# Antibody Fv design against a BrnT family toxin

Target, a bacterial BrnT family toxin: MELVFEWDPEKERENIEKHGVDFEAAERIFFDYCRMERYDDDSSEDEDRWQTMGEFDDVLFVVFTERGNAIRIISARIAEPFERRIYYGNSETHGWQRVNP

Starting Fv, heavy and light variable domains: VH: QVQLVQSGGGVVQPRRSLRLSCAASGFTFSGYAMHWVRQAPGKGLEWVAVILAATLTPYYADSVKGRFTVSRDNSKNTLYLQMNSLRAEDTSVYYCARKFSSDDPSGGGVDALDTWGQGTLVTVSS VL: QPVLTQPPSASGSPGQRVTISCSGSSSNIGSYSVNWYQQLPGTAPKLLIYSNNKRPSGVPDRFSGSKSGTSASLAISGLQSEDEAVYYCAARDRSSPPPGVFGGGTKLTVL

Predicted starting complex, target first:
């Protein structure tokens, strides 16, 4: 499957300033076989958004939406300790699921 | 014109399997998240499953998780629902539906389903 | 026991205005947009209202939606015999898996 990505360059700049993570790194976690995904109940209001965690050097936490067949990256940060424990854990919890079970 | 045409229903005994198909035409199938919704006879609508457009990640209602598998073949413009370990309470008309496009930032809101198939009856009985 | 509660029936005469309520909670209508579907007898549902109050192309402006707090309302003005159908509200519910939830449906009878 060929993944297509997009983002707003201004949002990327703001994300780098705030979190120190660029969207090229965020893009890479979508190729992590162990990637997890869940619906973003906190930011979904006028559009569906999803949260995903995957490893690229560190475990990253990425918010995205779908625009047609493209993945639109909204934000990215290093996962917090609680989130890392979920990522390395053996069971799906708190709505998280493995994309490759 | 946008169209979803369903097939694959029927009468089946409990604990058996069926696969439903939903053939899409008139739109770029690969660009839309696709849903299954069911309706038991004389009852209301119940969401069953969704499969995302870009990541292909599936999500399921608790009532079917572990027994049903949603999938899609973008080369054939077809959505599938594999139903295993069927139970009497799975008896329903099953609809496939397309999520409203999110290409417009004002969007269709959360989970708005703008195009529906004609429905396929699945009856699970002894 | 649907998460979204609708009256099971409603009625009106041609030309009148009818409203259909949908009661939820902070975990659904209070946090997420409400959609409405019309299901004519023997047919699949049709999207009638999305994002609380927006109409898809082809839906007459006599159909309108609104949301206040944890409740939503569908209004049909200038009622016509072809409006006889079951109407469902729907919304995301954060206590459920990502597919959203539907109300129990309201059967509208045109007298």
């Amino acid at each position: 499957m060929e993944l297509v990505f997009e983002w707003d360059p201004e949002k990327e700049r703001e994300n780098i300033e705030k979190h120190g993570v660029d969207f090229e790194a965020a893009e890479r976690i979508f190729f992590d076989y162990c990637r997890m995904e869940r619906y973003d109940d906190d930011s979904s209001e006028d559009e569906d958004r999803w949260q995903t965690m995957g490893e690229f050097d560190d475990v990253l936490f990425v918010v995205f939406t779908e625009r047609g067949n493209a993945i639109r990256i909204i934000s990215a940060r290093i996962a917090e300790p609680f989130e890392r424990r979920i990522y390395y854990g053996n069971s799906e919890t708190h709505g998280w699921q493995r994309v490759n079970p | 014109q946008v169209q979803l045409v369903q097939s694959g229903g029927g009468v089946v005994q409990p604990r058996r399997s069926l696969r439903l198909s939903c053939a899409a035409s008139g739109f770029t199938f690969s660009g839309y998240a696709m849903h299954w919704v069911r309706q038991a006879p004389g009852k209301g609508l119940e969401w069953v499953a969704v499969i995302l457009a870009a990541t292909l990640t599936p999500y399921y209602a608790d009532s079917v998780k572990g027994r049903f598998t949603v999938s899609r073949d973008n080369s054939k413009n077809t959505l599938y629902l594999q139903m295993n370990s069927l139970r009497a309470e799975d008896t329903s008309v099953y609809y496939c539906a397309r999520k409203f496009s999110s290409d417009d930032p004002s969007g269709g809101g959360v989970d708005a389903l703008d195009t529906w198939g004609q429905g396929t009856l699945v009856t699970v009985s002894s | 026991q649907p998460v979204l509660t609708q009256p099971p029936s409603a009625s009106g005469s041609p030309g009148q205005r009818v409203t259909i309520s949908c009661s939820g909670s902070s975990s659904n209508i209070g946090s997420y947009s409400v959609n409405w579907y019309q299901q004519l007898p023997g047919t699949a549902p049709k999207l009638l209202i999305y994002s609380n109050n927006k109409r898809p192309s082809g839906v007459p402006d006599r159909f309108s939606g609104s949301k206040s707090g944890t409740s939503a309302s569908l209004a049909i003005s200038g009622l016509q015999s072809e409006d006889e159908a079951v109407y469902y509200c729907a919304a995301r519910d954060r206590s459920s898996p990502p597919p959203g939830v539907f109300g129990g449906g309201t059967k509208l009878t045109v007298l």

The site spans the target's strand residues E37 to Y39, W50, F64 and E66, an acidic loop from D41 to D48, and the turn at G68 and N69. In the starting design, heavy CDR-H2 lies against the strands, CDR-H3 reaches the turn and the acidic loop, and the light chain meets target Y39 and the same loop.

Every structure and outcome here is a prediction, with no measurement behind it. Residues are numbered sequentially along each chain, not by an antibody scheme. Each mutant is built on and compared with the parent, the best design up to that point.

## Heavy S101D

Heavy S101, in CDR-H3, has no steady contact with the target. The S101D mutant is predicted to engage the target less strongly than the parent and is dropped.

The aspartate finds no partner either. Heavy S102 and D103 lose their hydrogen bonds to the backbone of target E66 and G68, and heavy Y59 leaves target Q97. Another carboxylate so close to heavy D103 may distort the loop.

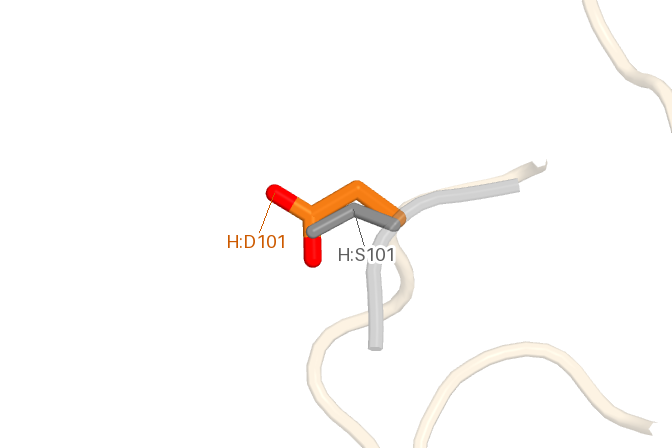
Heavy S101D, with no target residue near enough to draw; close-ups show old side chains in gray, new ones in orange and target residues in blue. Each close-up shows one of several predicted models, with close polar atoms joined by dashes; the text follows the consensus of the predictions, so the two can differ.

## Heavy A54N/V110Y

Heavy A54, in CDR-H2, sits against target E66, N69 and I71, its backbone hydrogen-bonded to E66. Heavy V110, in CDR-H3, touches target E45. Set against the parent, the mutant's predicted binding is far inferior.

No reliable pose emerges, so there are no new contacts to read. Both edits add bulk at the interface and crowding is plausible, but neither can be singled out.

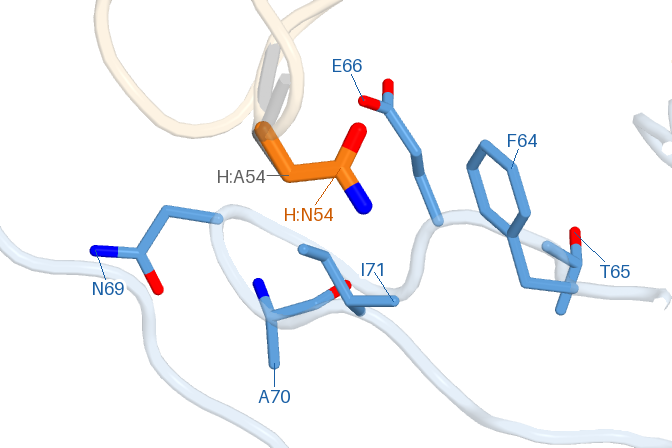
Heavy A54N with target F64, T65, E66, N69, A70 and I71.

## Heavy G31N/D111N

Heavy G31, in CDR-H1, only grazes target G68 and N69. Heavy D111, in CDR-H3, makes a backbone hydrogen bond to target D48 but brings its own negative charge close to that residue. The computed outcome is an improvement, and this mutant becomes the parent.

Heavy N31 rests on target G68 and hydrogen-bonds to the N69 backbone. Heavy N111 keeps the backbone bond to target D48 and adds one from its side chain. An amide can donate a hydrogen bond where a carboxylate repels, which probably helps, though the edits share the credit.

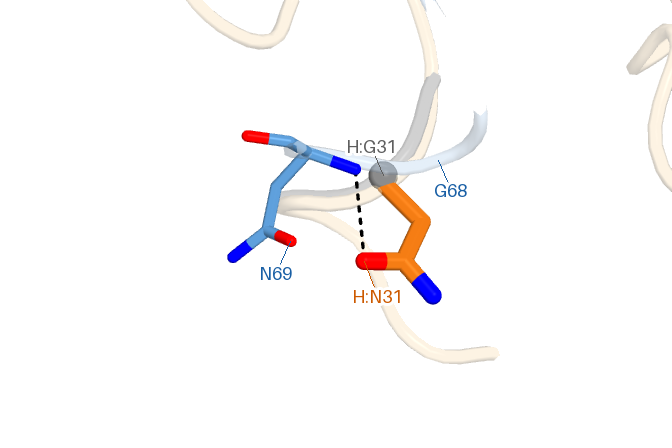
Heavy G31N with target G68 and N69.

## Heavy S102F

In the current parent, heavy S102 of CDR-H3 makes no lasting target contact. The S102F mutant is expected to engage the target about as strongly as the parent, which stays.

The phenylalanine makes no lasting contact either, suggesting that a large side chain here has room but nothing to grip.

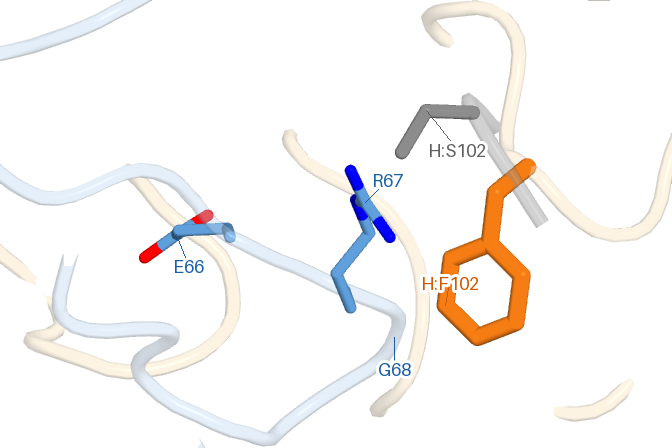
Heavy S102F with target E66, R67 and G68.

## Heavy A53T/light R92G

Heavy A53, in CDR-H2, bonds through its backbone to target E66. Light R92, in CDR-L3, lies against target Y39 and forms a salt bridge with D41. Compared with the parent, modelled binding is much inferior.

Heavy T53 adds hydrogen bonds to target E66 and the G68 backbone. Light G92 holds nothing, however, and light Y32 loses its packing and side-chain bond with target D41. Removing an arginine beside the acidic loop is the likelier cost, although the branched threonine is not cleared.

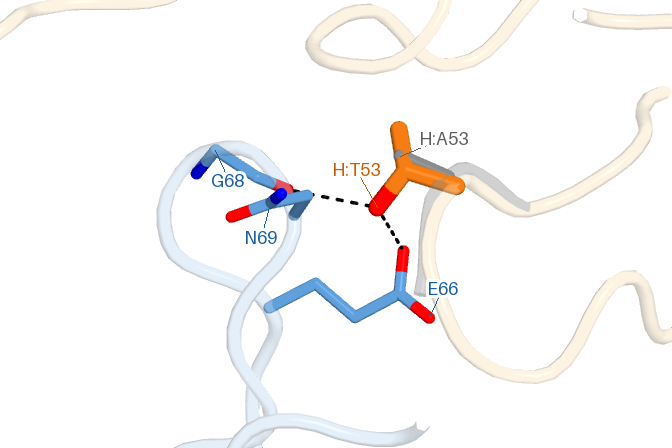
Heavy A53T with target E66, G68 and N69.

## Heavy N31S/L52T/Y59H

Heavy N31 holds the target's G68–N69 turn. In CDR-H2, heavy L52 packs against target W50 and E66, while heavy Y59 hydrogen-bonds to target E37 and covers E37, R38, W50 and Q97. The predicted result is a large loss.

Heavy S31 gives up the bond to target N69, heavy T52 reaches only target W50, and heavy H59 keeps target W50 and Q97 but loses E37 and R38. Each replacement is smaller, so the interface probably thins in several places at once.

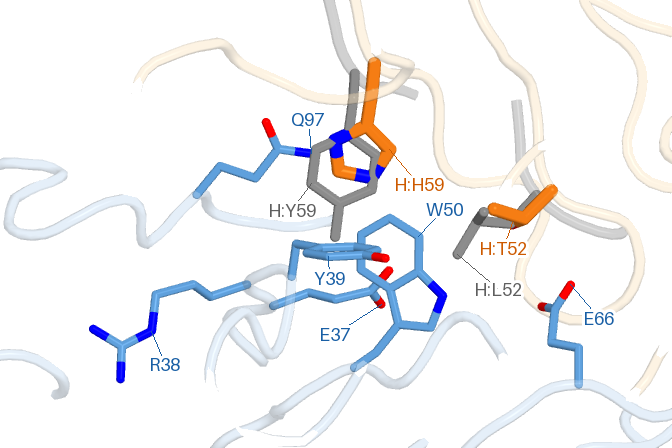
Heavy Y59H and L52T with target E37, R38, Y39, W50, E66 and Q97.

## Heavy L56H/Y59E/light S33F

Heavy L56, in CDR-H2, touches target M1, and heavy Y59 spans target E37, R38, W50 and Q97. Light S33, in CDR-L1, hydrogen-bonds to the backbone of target E45. This mutant is predicted to engage the target far less strongly than the parent.

The model cannot place it with confidence. A glutamate at heavy 59 would remove the ring and face target E37 with a like charge, and phenylalanine cannot make the serine's bond. Either could contribute.

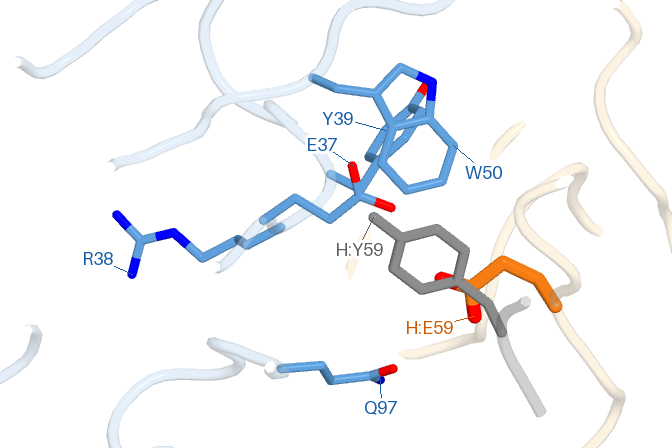
Heavy Y59E with target E37, R38, Y39, W50 and Q97.

## Heavy S30Y/S102K/light P98S

Heavy S30, in CDR-H1, brushes target N69, heavy S102 has no steady partner, and light P98, in CDR-L3, rests on target Y39. Computed binding is indistinguishable from the parent's, so the edits are not kept.

Heavy Y30 packs against target N69, light S98 lets go of target Y39, and heavy K102 finds no partner despite the acidic surface. The gain and loss may cancel, or both may be minor.

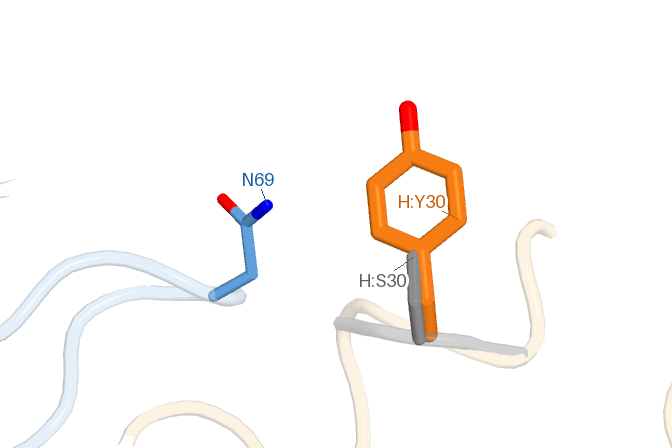
Heavy S30Y with target N69.

## Heavy S30F/A53S

Heavy S30 lies at the edge of target N69, and heavy A53 bonds to target E66 through its backbone. The predicted outcome is essentially no change, and the parent stays.

Heavy F30 leans on target N69, and heavy S53 makes the same extra bonds to target E66 and G68 that threonine does. Added contacts need not pay, perhaps because these polar groups are already well served by water.

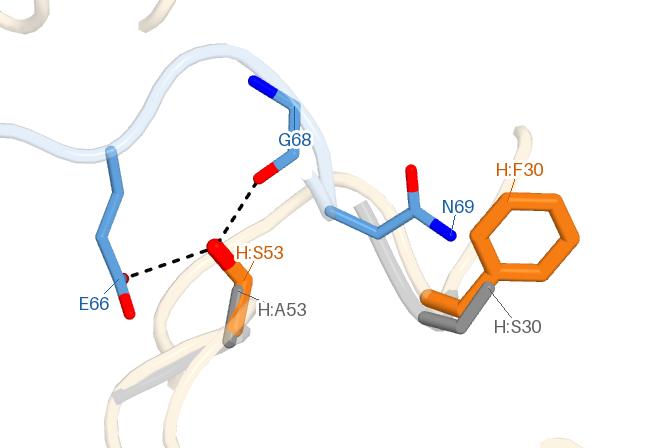
Heavy A53S and S30F with target E66, G68 and N69.

## Heavy A53T/L56V/K99W

Heavy A53 bonds to target E66, heavy L56 touches target M1, and heavy K99, in CDR-H3, forms a salt bridge with target D48. The mutant is modelled as engaging the target much more weakly than the parent.

Its pose is unresolved. Replacing a paired lysine with a bulky, neutral tryptophan is one suspect. A53T also appears in an earlier large loss and remains another.

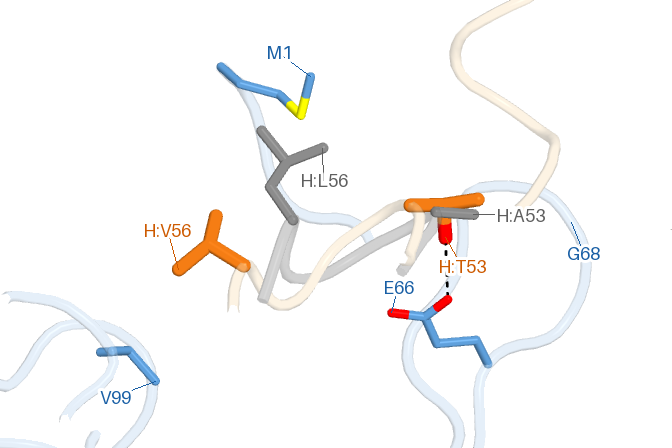
Heavy A53T and L56V with target M1, E66, G68 and V99.

## Heavy Y59K/S102L/light Y32F

Heavy Y59 lies over target E37 and W50, while heavy S102 is free. Light Y32, in CDR-L1, hydrogen-bonds to the side chain and backbone of target D41 and packs against D41 and S44. Against the parent, predicted binding is far inferior.

No dependable pose is found. Heavy 102 has tolerated other large residues, so suspicion falls on the lost ring at heavy 59 and the lost hydroxyl at light 32. A lysine that could in principle pair with target E37 does not save the combination.

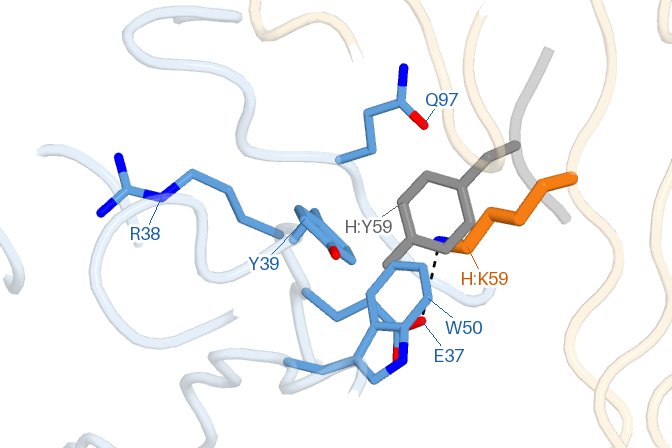
Heavy Y59K with target E37, R38, Y39, W50 and Q97.

## Heavy A54V

Heavy A54 now fits against target E66, N69, A70 and I71, with its backbone bonded to E66. The edit makes no appreciable change to computed engagement and is not carried forward.

Valine keeps the bond and the packing except at target A70. Heavy N31 loses its bond to target N69, and heavy L56 and Y59 slip off target M1 and Q97. The spot seems to accept a slightly larger hydrophobic group through small shifts, without profit.

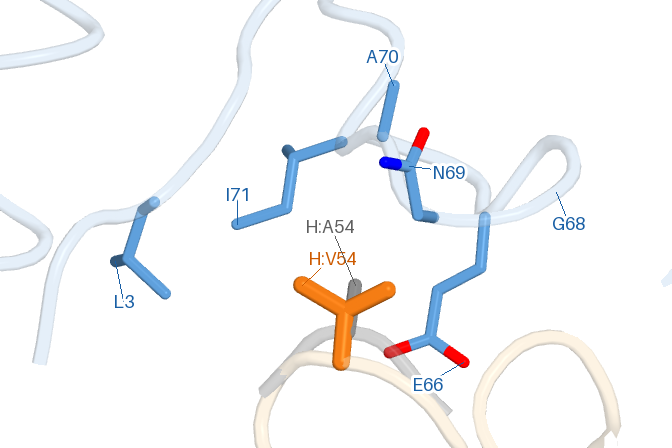
Heavy A54V with target L3, E66, G68, N69, A70 and I71.

## Heavy V110G

In this parent, heavy V110 presses against target D46 and E47. The V110G mutant is predicted to engage the target more strongly and becomes the new parent.

Glycine scarcely reaches target D46, but the light chain gains. Light Y32 packs against target E45, and light S33 adds a backbone-to-backbone bond with E45 and packs against D46. Removing the valine probably lets the acidic loop settle onto CDR-L1.

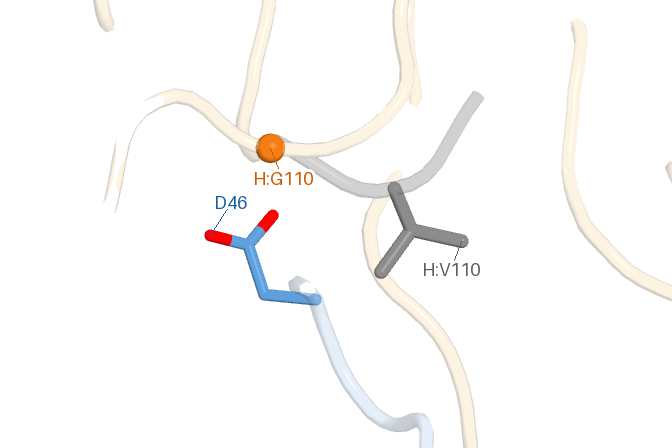
Heavy V110G with target D46.

## Heavy S101D/D103S/light Y32K

Heavy S101 grazes target G68, and heavy D103 has no steady contact. Light Y32 hydrogen-bonds to target D41 and covers D41, S44 and E45. Set beside the parent, the mutant has superior modelled binding and replaces it.

Heavy D101 hydrogen-bonds to the backbone of target G68, which heavy S103 just brushes. Light K32 bonds to the backbone of target D41 and S44. Light R92 takes up a salt bridge with target D48 as heavy K99 loses its own, and light P97 meets target Y39. Heavy A54 and T55 lose packing on target I71 and F30, respectively.

S101D alone is a predicted loss in the starting design. Here D103S moves the charge instead of doubling it, which may explain the difference, and lysine suits an acidic loop. No edit is isolated, however.

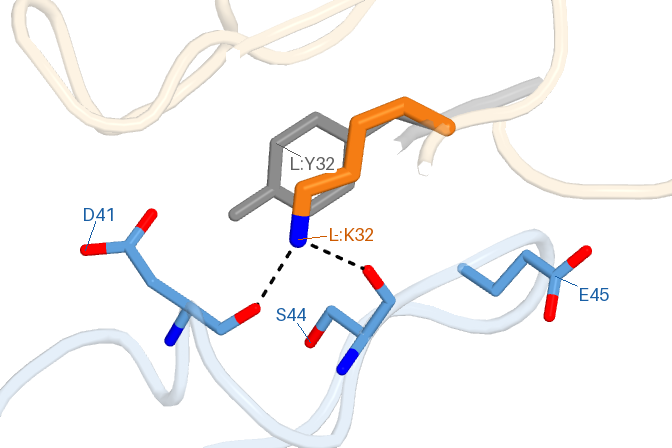
Light Y32K with target D41, S44 and E45.

## Heavy N31Y/N111S

Heavy N31 rests on target G68 and bonds to the N69 backbone. Heavy N111 now bonds to the backbone of target D46 through both its main chain and side chain. The predicted outcome is a loss, and the parent stays.

Heavy Y31 packs against the turn without the hydrogen bond, and heavy S111 only skims target D46 and D48. Heavy A54 regains target I71, but light S33 loses a bond to target E45 and light P98 leaves target W50. The asparagines' bonds appear to be worth more than the added packing.

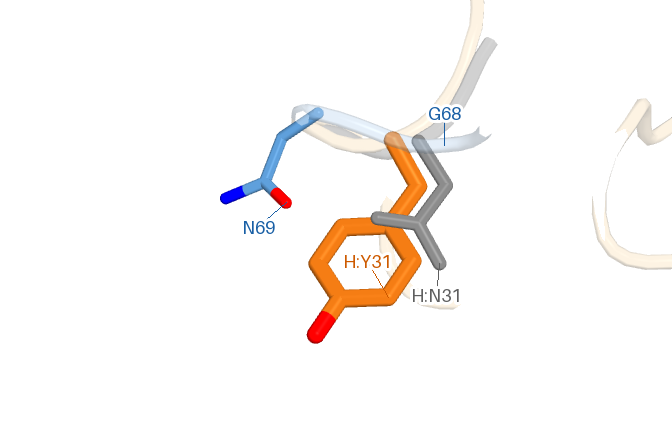
Heavy N31Y with target G68 and N69.

## The resulting design

The best design carries heavy G31N/S101D/D103S/V110G/D111N and light Y32K. Its predicted binding is far better than the starting design's, and its interface is modelled with confidence.

Final Fv: VH: QVQLVQSGGGVVQPRRSLRLSCAASGFTFSNYAMHWVRQAPGKGLEWVAVILAATLTPYYADSVKGRFTVSRDNSKNTLYLQMNSLRAEDTSVYYCARKFDSSDPSGGGGNALDTWGQGTLVTVSS VL: QPVLTQPPSASGSPGQRVTISCSGSSSNIGSKSVNWYQQLPGTAPKLLIYSNNKRPSGVPDRFSGSKSGTSASLAISGLQSEDEAVYYCAARDRSSPPPGVFGGGTKLTVL

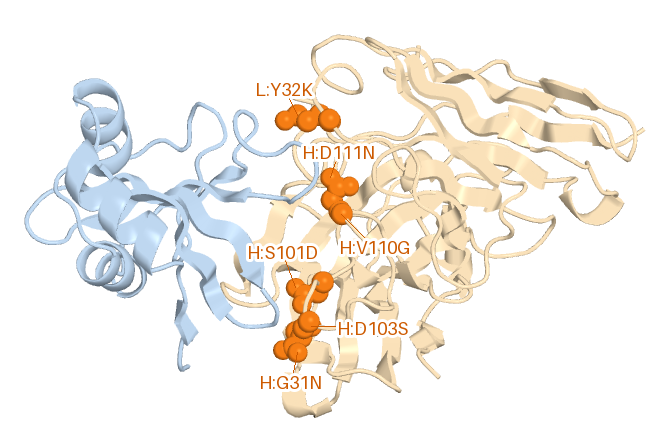
The whole final complex, with the target in pale blue, the binder in pale orange and side chains that differ from the start as orange spheres.

## What the target wants

On the strands, the predictions favor keeping CDR-H2 intact: leucine at heavy 52 against target W50, small residues at heavy 53 to 55 with their backbone bonded to target E66, and tyrosine at heavy 59 across target E37 and W50. Every mutant lacking that tyrosine fares far worse, though each carries other edits.

At the target's G68–N69 turn, they favor short polar side chains that bond to the backbone, namely heavy N31 and D101, the latter alongside serine at heavy 103. Along the acidic loop, they favor positive or neutral hydrogen-bond donors: light K32, S33, R92 and R94, and heavy N111. Glycine at heavy 110 appears to leave that loop room.

The predictions argue against crowding carboxylates within CDR-H3 or beside target D48, against bulk at heavy 110, and against stripping light R92. Larger side chains at heavy 30 and 102, or a hydroxyl at heavy 53, bring no evident gain.